The target was the bacterial enzyme D,D-heptose 1,7-bisphosphate phosphatase.

Target sequence: MKTAVFADRDGTLCEERGYLSDPDGVALLPGAARGVAMLNRAGVAVVVVSNQSGVARGMFGEEQVRAVNARLVELLAEQGARVDGVYYCPHHPRHGAPPYRRECGCRKPAPGMARKAAADLGLDLARCFTVGDKASDVLLARNAGCRAGVLVLTGYGAEQQQALEAAGRAADYTAGDFLSAARWILCELDPGCDTE

Starting nanobody, numbered sequentially along its chain: QWQLVESGGGLVQAGGSLRLSCTASGFPVGTIQNGWYRQTAGNEREWVAFIHRNGYTFYADSVKGRFTISRDNAKNTVYLQMNSLKPEDTAVYYCATEVLLVYEDIEYWGQGTPVTVSS

Predicted structure:
Amino acid sequence: MKTAVFADRDGTLCEERGYLSDPDGVALLPGAARGVAMLNRAGVAVVVVSNQSGVARGMFGEEQVRAVNARLVELLAEQGARVDGVYYCPHHPRHGAPPYRRECGCRKPAPGMARKAAADLGLDLARCFTVGDKASDVLLARNAGCRAGVLVLTGYGAEQQQALEAAGRAADYTAGDFLSAARWILCELDPGCDTE
Amino acid sequence: QWQLVESGGGLVQAGGSLRLSCTASGFPVGTIQNGWYRQTAGNEREWVAFIHRNGYTFYADSVKGRFTISRDNAKNTVYLQMNSLKPEDTAVYYCATEVLLVYEDIEYWGQGTPVTVSS
């Protein structure tokens, strides 16, 4: 598999709820499962990559992160959608204590999670996309050498769009939600794709 | 200039209550996201409570059921209502807010308000 979408979790696939640690609080966003399933049918890998600084901040442990991630995967699967990899960064440069307080290579927009997924799954990063509701998701595409970074307007997206534009770093595409992002990506991969 | 000012600390007997306030000034128009932290001498700051811009609240296990965080957006103020206080709640309490920027997350911290709970 050579092509992938690196998707943020909170505000992109499921509701942004701050420091979510309870699996029962996971709620899929409209269009998330459908968008993932479309990517699945097209042979595009879907890899979840998230910053989970709540671990470093002492709000919850890695076991809670894994439980929330497992619930997300389960909810998607119930809708016929498959996730091919799940990665998270539990670090923060200024909060907590070692080993979680540190400068790391995996906290988005640093490319460490994307690079690890590419090694694990045999991905060509130059053919991959990032999708998320924050500037860090858009900048991840640049830092990892991805084809494009897509901003979704769910979650923090509207505020982050304004910040990116002001900094001269607009996303390669801005989509209303994950489903719209998936449609755009598929059309980028297939010039014959007609969304109109 | 962006600033956070805490108030409401002091001396209280065990079992008593205090209400801490954290007023933001100079912040951009919009929803404030704030946390409360506390620090005892010789220890790192520990998280106490957080209120998300969408209104969800989160608490450390040690304070659940006793402390309540709330927000008044019109006053740019976040409150920490502390009930059933215990001597182990003695600490300097700090308000912090996080601002998401393109290149970095910036955190603003207050100067701290001391709370002493006597037995």
């Amino acid at each position: 598999m050579k092509t992938a979408v690196f998707a943020d979790r909170d505000g992109t696939l499921c509701e942004e709820r701050g420091y979510l640690s309870d699996p029962d609080g996971v709620a899929l966003l409209p269009g998330a499962a459908r968008g993932v399933a479309m990517l699945n049918r097209a042979g595009v890998a879907v890899v979840v990559v998230s910053n989970q600084s709540g671990v470093a901040r002492g709000m919850f442990g890695e076991e809670q992160v894994r439980a929330v991630n497992a619930r997300l995967v389960e909810l998607l699967a119930e809708q016929g959608a498959r996730v091919d990899g799940v990665y998270y960064c539990p670090h923060h440069p200024r909060h907590g204590a070692p080993p979680y307080r540190r400068e790391c290579g995996c906290r988005k927009p640093a490319p460490g999670m994307a690079r690890k997924a590419a090694a694990d799954l045999g991905l060509d990063l130059a053919r991959c996309f990032t999708v998320g509701d924050k500037a860090s998701d858009v900048l991840l595409a640049r830092n990892a050498g991805c084809r494009a970074g897509v901003l979704v307007l769910t979650g923090y997206g509207a505020e982050q769009q304004q910040a990116l534009e002001a900094a001269g770093r607009a996303a390669d595409y801005t989509a209303g939600d994950f489903l719209s992002a998936a449609r755009w990506i598929l059309c980028e991969l297939d010039p014959g794709c007609d969304t109109e | 200039q962006w600033q956070l000012v805490e108030s409401g600390g002091g001396l209280v007997q065990a079992g008593g209550s205090l209400r801490l306030s954290c007023t933001a000034s100079g912040f951009p128009v919009g929803t404030i996201q704030n946390g409360w932290y506390r620090q005892t001498a010789g220890n790192e700051r520990e998280w106490v409570a957080f209120i998300h811009r969408n209104g969800y609240t989160f608490y450390a296990d040690s304070v659940k059921g006793r402390f309540t965080i709330s927000r008044d957006n019109a006053k740019n103020t976040v409150y920490l209502q502390m009930n059933s206080l215990k001597p182990e709640d003695t600490a300097v309490y700090y308000c912090a807010t996080e601002v998401l920027l393109v290149y970095e997350d910036i955190e603003y911290w207050g100067q701290g308000t001391p709370v002493t709970v006597s037995s």

All structures and effects on binding here were a model's predictions, presumably sensible but never measured.

The first mutant carried T31->R in the binder's CDR1, and its predicted affinity was about unchanged. T31 had no stable contact with the target, and the arginine only grazed target E159. Elsewhere, binder L100 gained a backbone hydrogen bond to target Q160, while binder F58 lost contact with target G18. The starting design was retained.

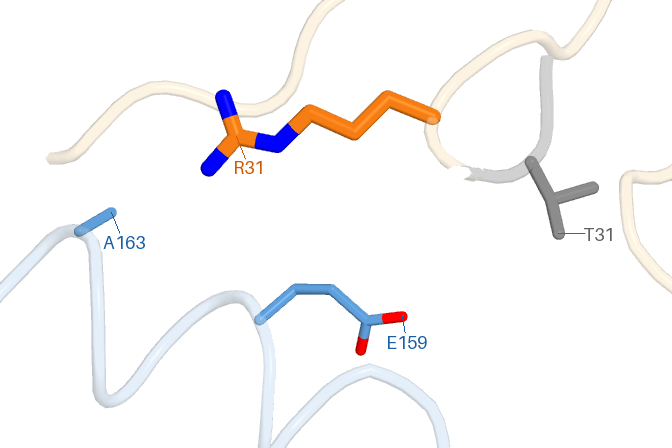
T31->R near target E159 and A163, with the old binder laid onto the new pose, the old side chain gray, the new one orange and target residues blue. The close-ups each come from a single predicted structure, whose polar contacts are dashed; only those that persist from model to model count as bonds in the text.

V102->M, in CDR3, scored level with the start. The valine lay against a hydrophobic patch of target helix residues, A135, A163, L164 and A167. The longer methionine kept only A167 and reached target R169 instead. Other contacts shifted in both directions, and the edit was dropped.

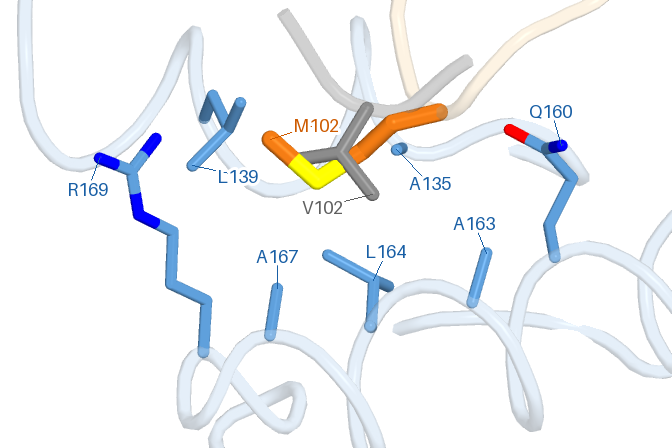
V102->M among target A135, A163, L164, A167 and R169.

Next door, Y103->F was expected to leave affinity much as it was. Either ring rested against target R169, which suggested that the hydroxyl contributed little in this pose. Tyrosine stayed.

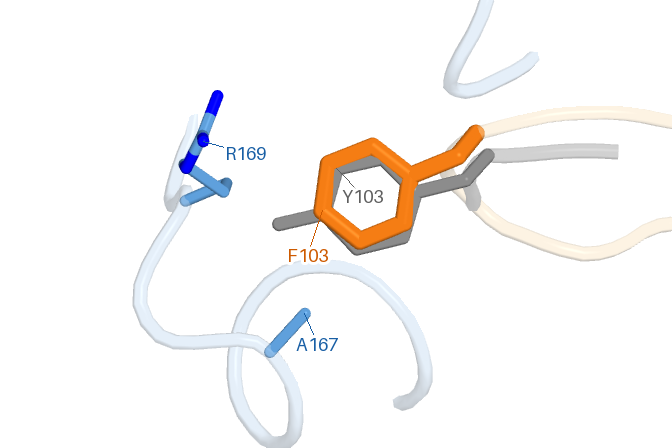
Y103->F beside target A167 and R169.

F58->K, in CDR2, was expected to enhance affinity. The phenylalanine had leaned on G18 and Y19 in a target loop, whereas the lysine hydrogen-bonded to S21 of that loop. Binder F50 took up the contact with G18, binder E98 gained a hydrogen bond to Y19, and binder L100 met target K134. A flexible chain with a polar tip apparently suited this loop better, and the mutant became the best design so far.

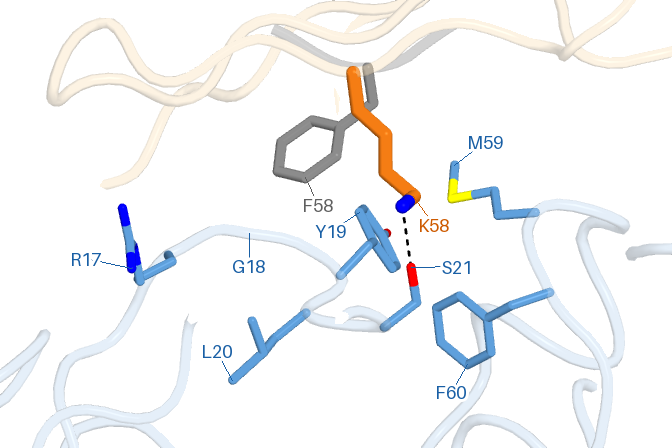
F58->K alongside target G18, Y19 and S21.

On that background, T31->R together with D105->E made no real difference to the score. This time R31 formed a salt bridge with target E159. In CDR3, E105 kept the aspartate's salt bridge to target R107 and backbone hydrogen bond to target R94, and added a bridge to target R57. The new ion pairs may only have repaid the cost of desolvating and ordering long side chains. Neither edit was kept.

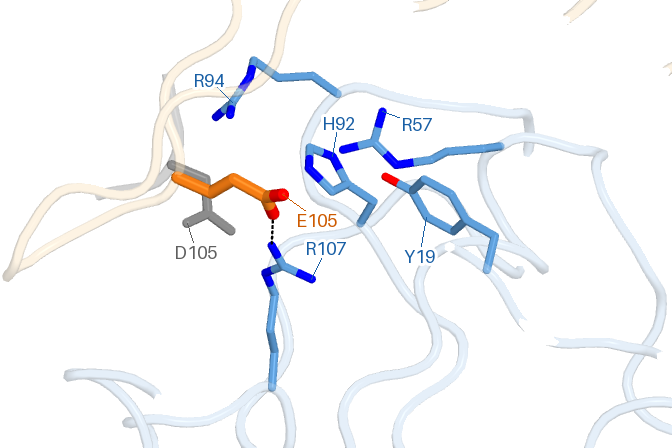
D105->E with target R57, R94 and R107.

With E107->D in CDR3, predicted affinity was higher. Both acids formed a salt bridge with target R57, and both touched and hydrogen-bonded to target H95, so the contacts did not explain the gain. Possibly the shorter chain gave up less freedom in making them. D107 was carried forward with K58.

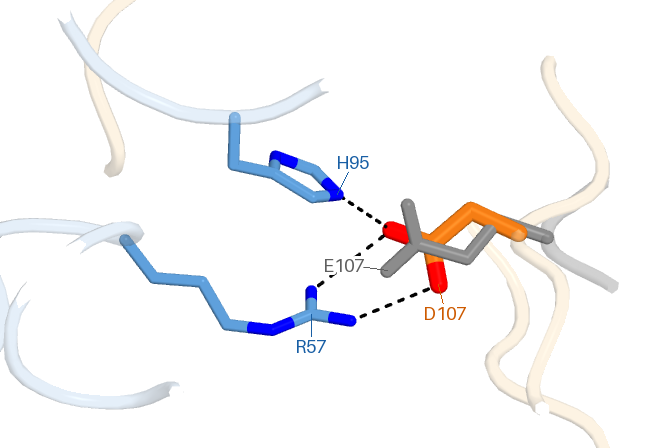
E107->D next to target R57 and H95.

The mutant combining V102->Y and D107->Y was inferior by the score. Y102 covered the valine's patch, added target L139 and made a backbone hydrogen bond to target Q160. Y107, however, merely lay against target R57, giving up the salt bridge and the contacts with target H95, and binder Y37 lost its hydrogen bond to R57. Removing the acid was the likelier cause, though the edits were not separated. Both were discarded.

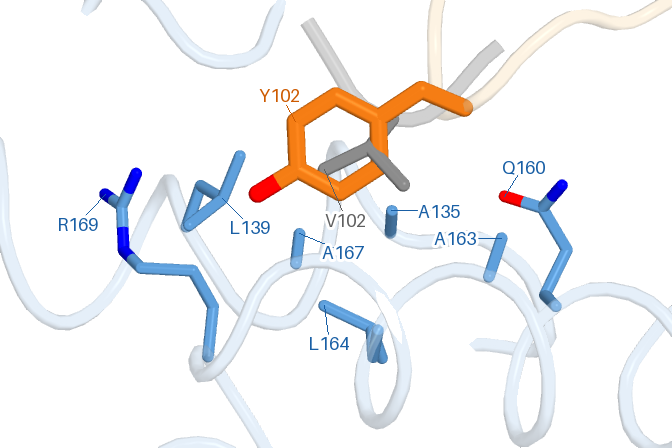
V102->Y among target A135, L139, Q160, A163, L164 and A167.

Q33->N in CDR1 and N54->G in CDR2 together gave higher predicted affinity. In the best design so far, Q33 had rested on target Y19; N33 instead hydrogen-bonded to target Y156. N54 had only brushed target E16 and R17, and the glycine made no lasting contact. Nearby, binder H52 switched its hydrogen bond from Y156 to E16, binder R53 bonded to the backbone of target G155, and binder I32 left Y156. The loops seemed to have resettled, though neither edit could be credited alone. Both were kept.

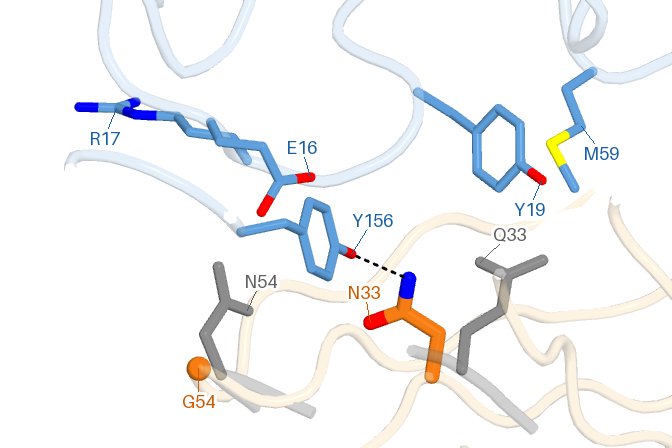
Q33->N and N54->G with target E16, R17, Y19 and Y156.

Y56->F, in CDR2, scored about the same as the best design so far. The ring still lay along target R17 but could no longer hydrogen-bond to it, so that bond appeared dispensable. The edit was not taken up.

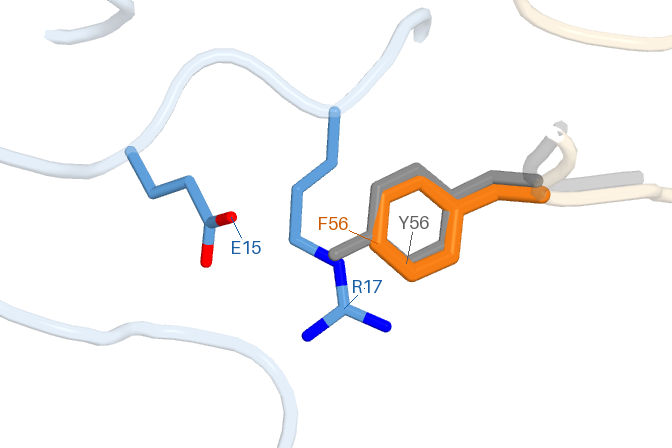
Y56->F beside target E15 and R17.

Pairing Y103->E with D107->Y was expected to reduce affinity. Y103, which by then touched target L139 and hydrogen-bonded to target R169, gave way to a salt bridge with R169. Y107 contacted target R57 and H95, but offered the arginine a hydrogen bond in place of an ion pair. Binder Y37, V102 and W109 also lost contacts with target R57, A167 and H95, respectively. Either edit could have contributed, and neither was retained.

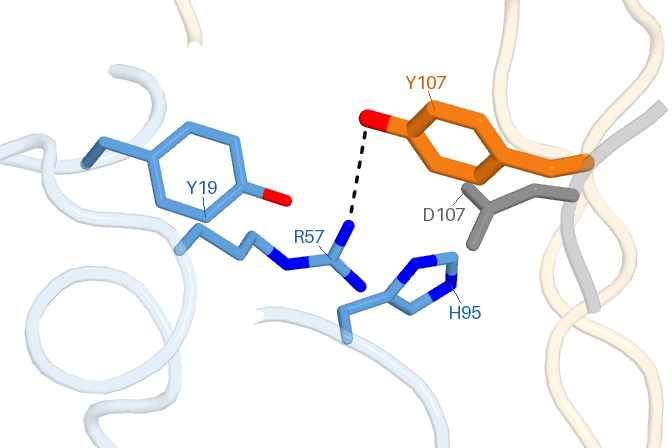
D107->Y near target Y19, R57 and H95.

V102->F left predicted affinity essentially where it was. The ring covered the valine's patch, extended to target L139 and R169, and came with a backbone hydrogen bond to target Q160, while binder L100 lost its own bond to that residue. The patch seemed to accept extra bulk without rewarding it, and valine stayed.

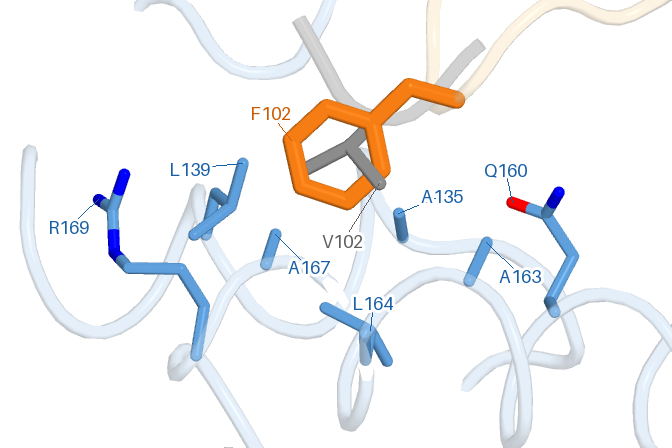
V102->F among target A135, L139, Q160, L164 and R169.

For F50->V in CDR2 with L100->K in CDR3, predicted affinity was lower. The valine kept the phenylalanine's contact with target Y19 but exchanged target G18 for M59. K100 reproduced the leucine's contacts with target K134, Y156 and Q160, yet placed a positive charge beside K134. Charge repulsion or the missing ring could each have been responsible, and both edits were dropped.

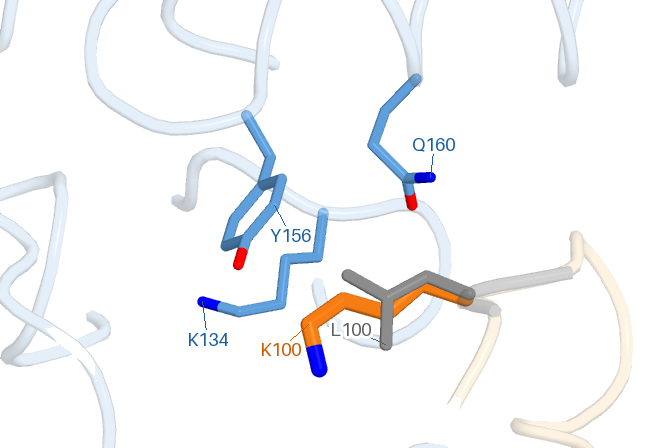
L100->K with target K134, Y156 and Q160.

The mutant with F50->G and D107->W was far inferior by the score. Glycine abandoned the packing against target G18 and Y19, while tryptophan lay on target R57 without the aspartate's salt bridge or its hold on target H95. Hydrogen bonds from binder Y37 to R57 and from binder L100 to target Q160 also went. Disturbing two parts of the interface at once probably explained the size of the fall, and the pair was set aside.

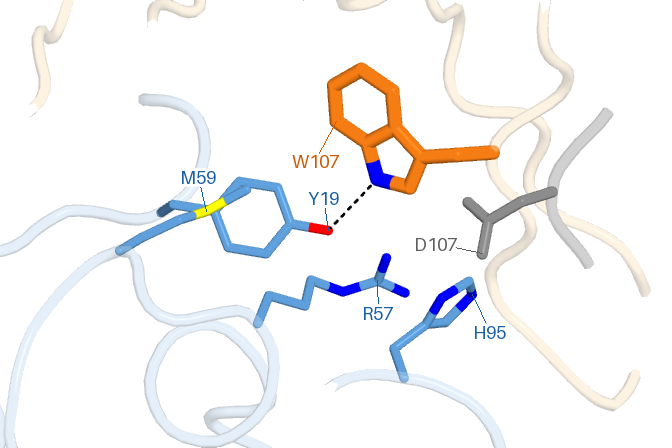
D107->W near target Y19, R57, M59 and H95.

Y56->L was not expected to alter affinity appreciably. Like phenylalanine before it, leucine stayed against target R17 without the hydrogen bond, suggesting that a sizeable nonpolar surface sufficed even without a ring. Tyrosine remained.

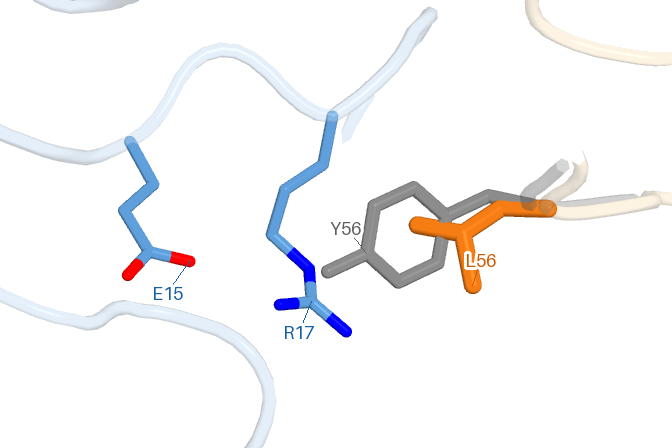
Y56->L beside target E15 and R17.

H52->K, in CDR2, was expected to reduce affinity sharply. The histidine had fitted against target E16, R17 and G18 and hydrogen-bonded to E16. Despite its complementary charge, lysine lost E16 altogether. Binder N33 and R53 also lost their bonds to target Y156 and G155, and binder Y56 no longer packed against R17. The compact imidazole probably helped to position its neighbours, and it was retained.

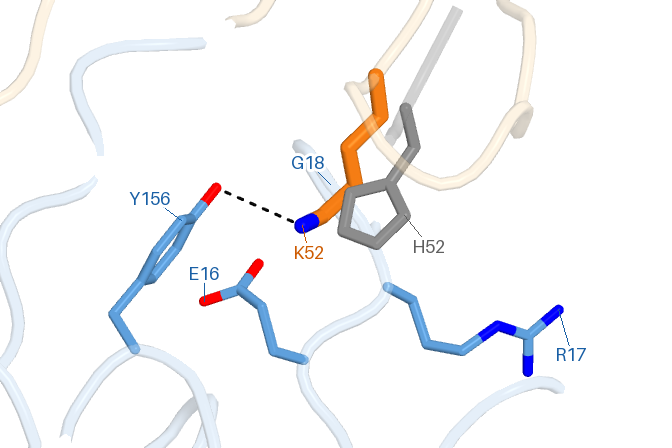
H52->K with target E16, R17, G18 and Y156.

Y56->F combined with V102->T gave lower predicted affinity. F56 again kept its packing against target R17 without the hydrogen bond. T102 only skimmed the patch that valine had occupied, and binder K58 lost a contact with target Y19. Since Y56->F alone had been neutral, the likely cause was threonine, which put a hydroxyl in place of a methyl on a hydrophobic surface. Neither edit was kept.

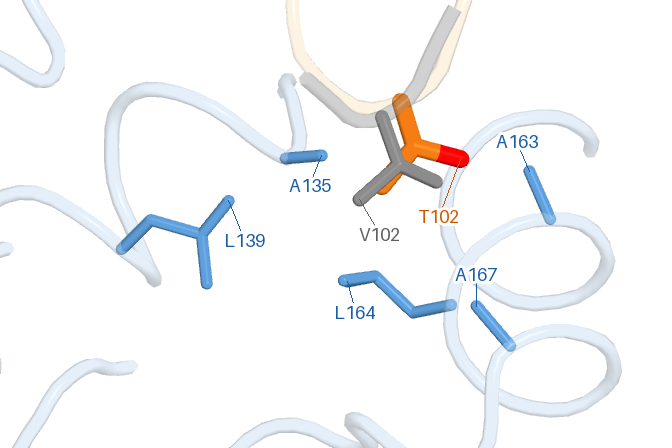
V102->T among target A135, L139, A163, L164 and A167.

I32->Y, in CDR1, was superior by the score. Neither side chain made a persistent contact with the target, so the contacts offered no explanation. The tyrosine might have steadied the loop that presented binder N33, but that was conjecture. The edit was kept.

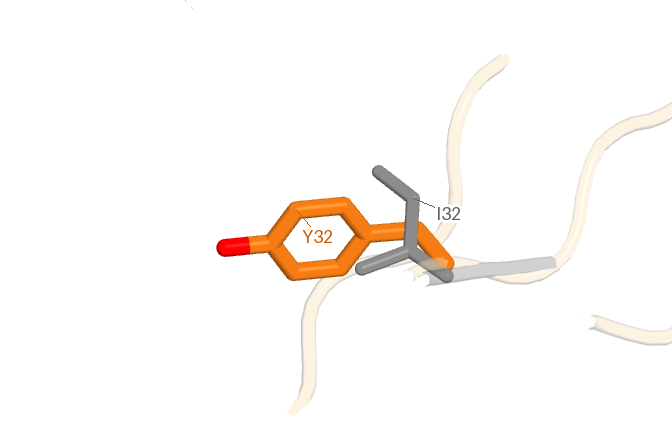
I32->Y, with no target residue close enough to be drawn.

That mutant was the best design overall. It carried I32->Y, Q33->N, N54->G, F58->K and E107->D, its interface was modelled with confidence, and its predicted affinity was far higher than that of the start.

Final sequence: QWQLVESGGGLVQAGGSLRLSCTASGFPVGTYNNGWYRQTAGNEREWVAFIHRGGYTKYADSVKGRFTISRDNAKNTVYLQMNSLKPEDTAVYYCATEVLLVYEDIDYWGQGTPVTVSS

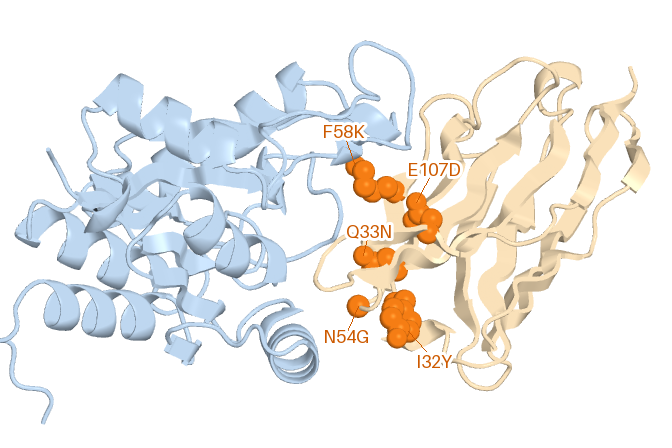
The whole final complex, with the target pale blue, the binder pale orange and side chains that differ from the start as orange spheres.

Taken together, the predictions favored a binder that met the target's arginines with acids: E98 and D107 at target R57, D105 at target R107, and framework E44 at target R101. Binder position 107 did best as aspartate, with framework Y37 and W109 lying against nearby target H95 and framework W47 against target M59. Along the target loop from E16 to S21, the preferred binder residues were histidine at 52, phenylalanine at 50 and lysine at 58, while tyrosine, phenylalanine or leucine served at 56. Binder N33, favored together with G54, joined R53 and L100 around target Y156, and tyrosine was preferred at 32 without direct contact. The target's helical patch called for a hydrophobic residue at binder position 102, where valine was enough.

The predictions argued against lysine at 52 and probably threonine at 102. They also disfavored aromatics at 107, small residues at 50, lysine at 100 and glutamate at 103, although these appeared only in paired edits. Extra salt bridges or a broader hydrophobic footprint did not by themselves raise predicted affinity.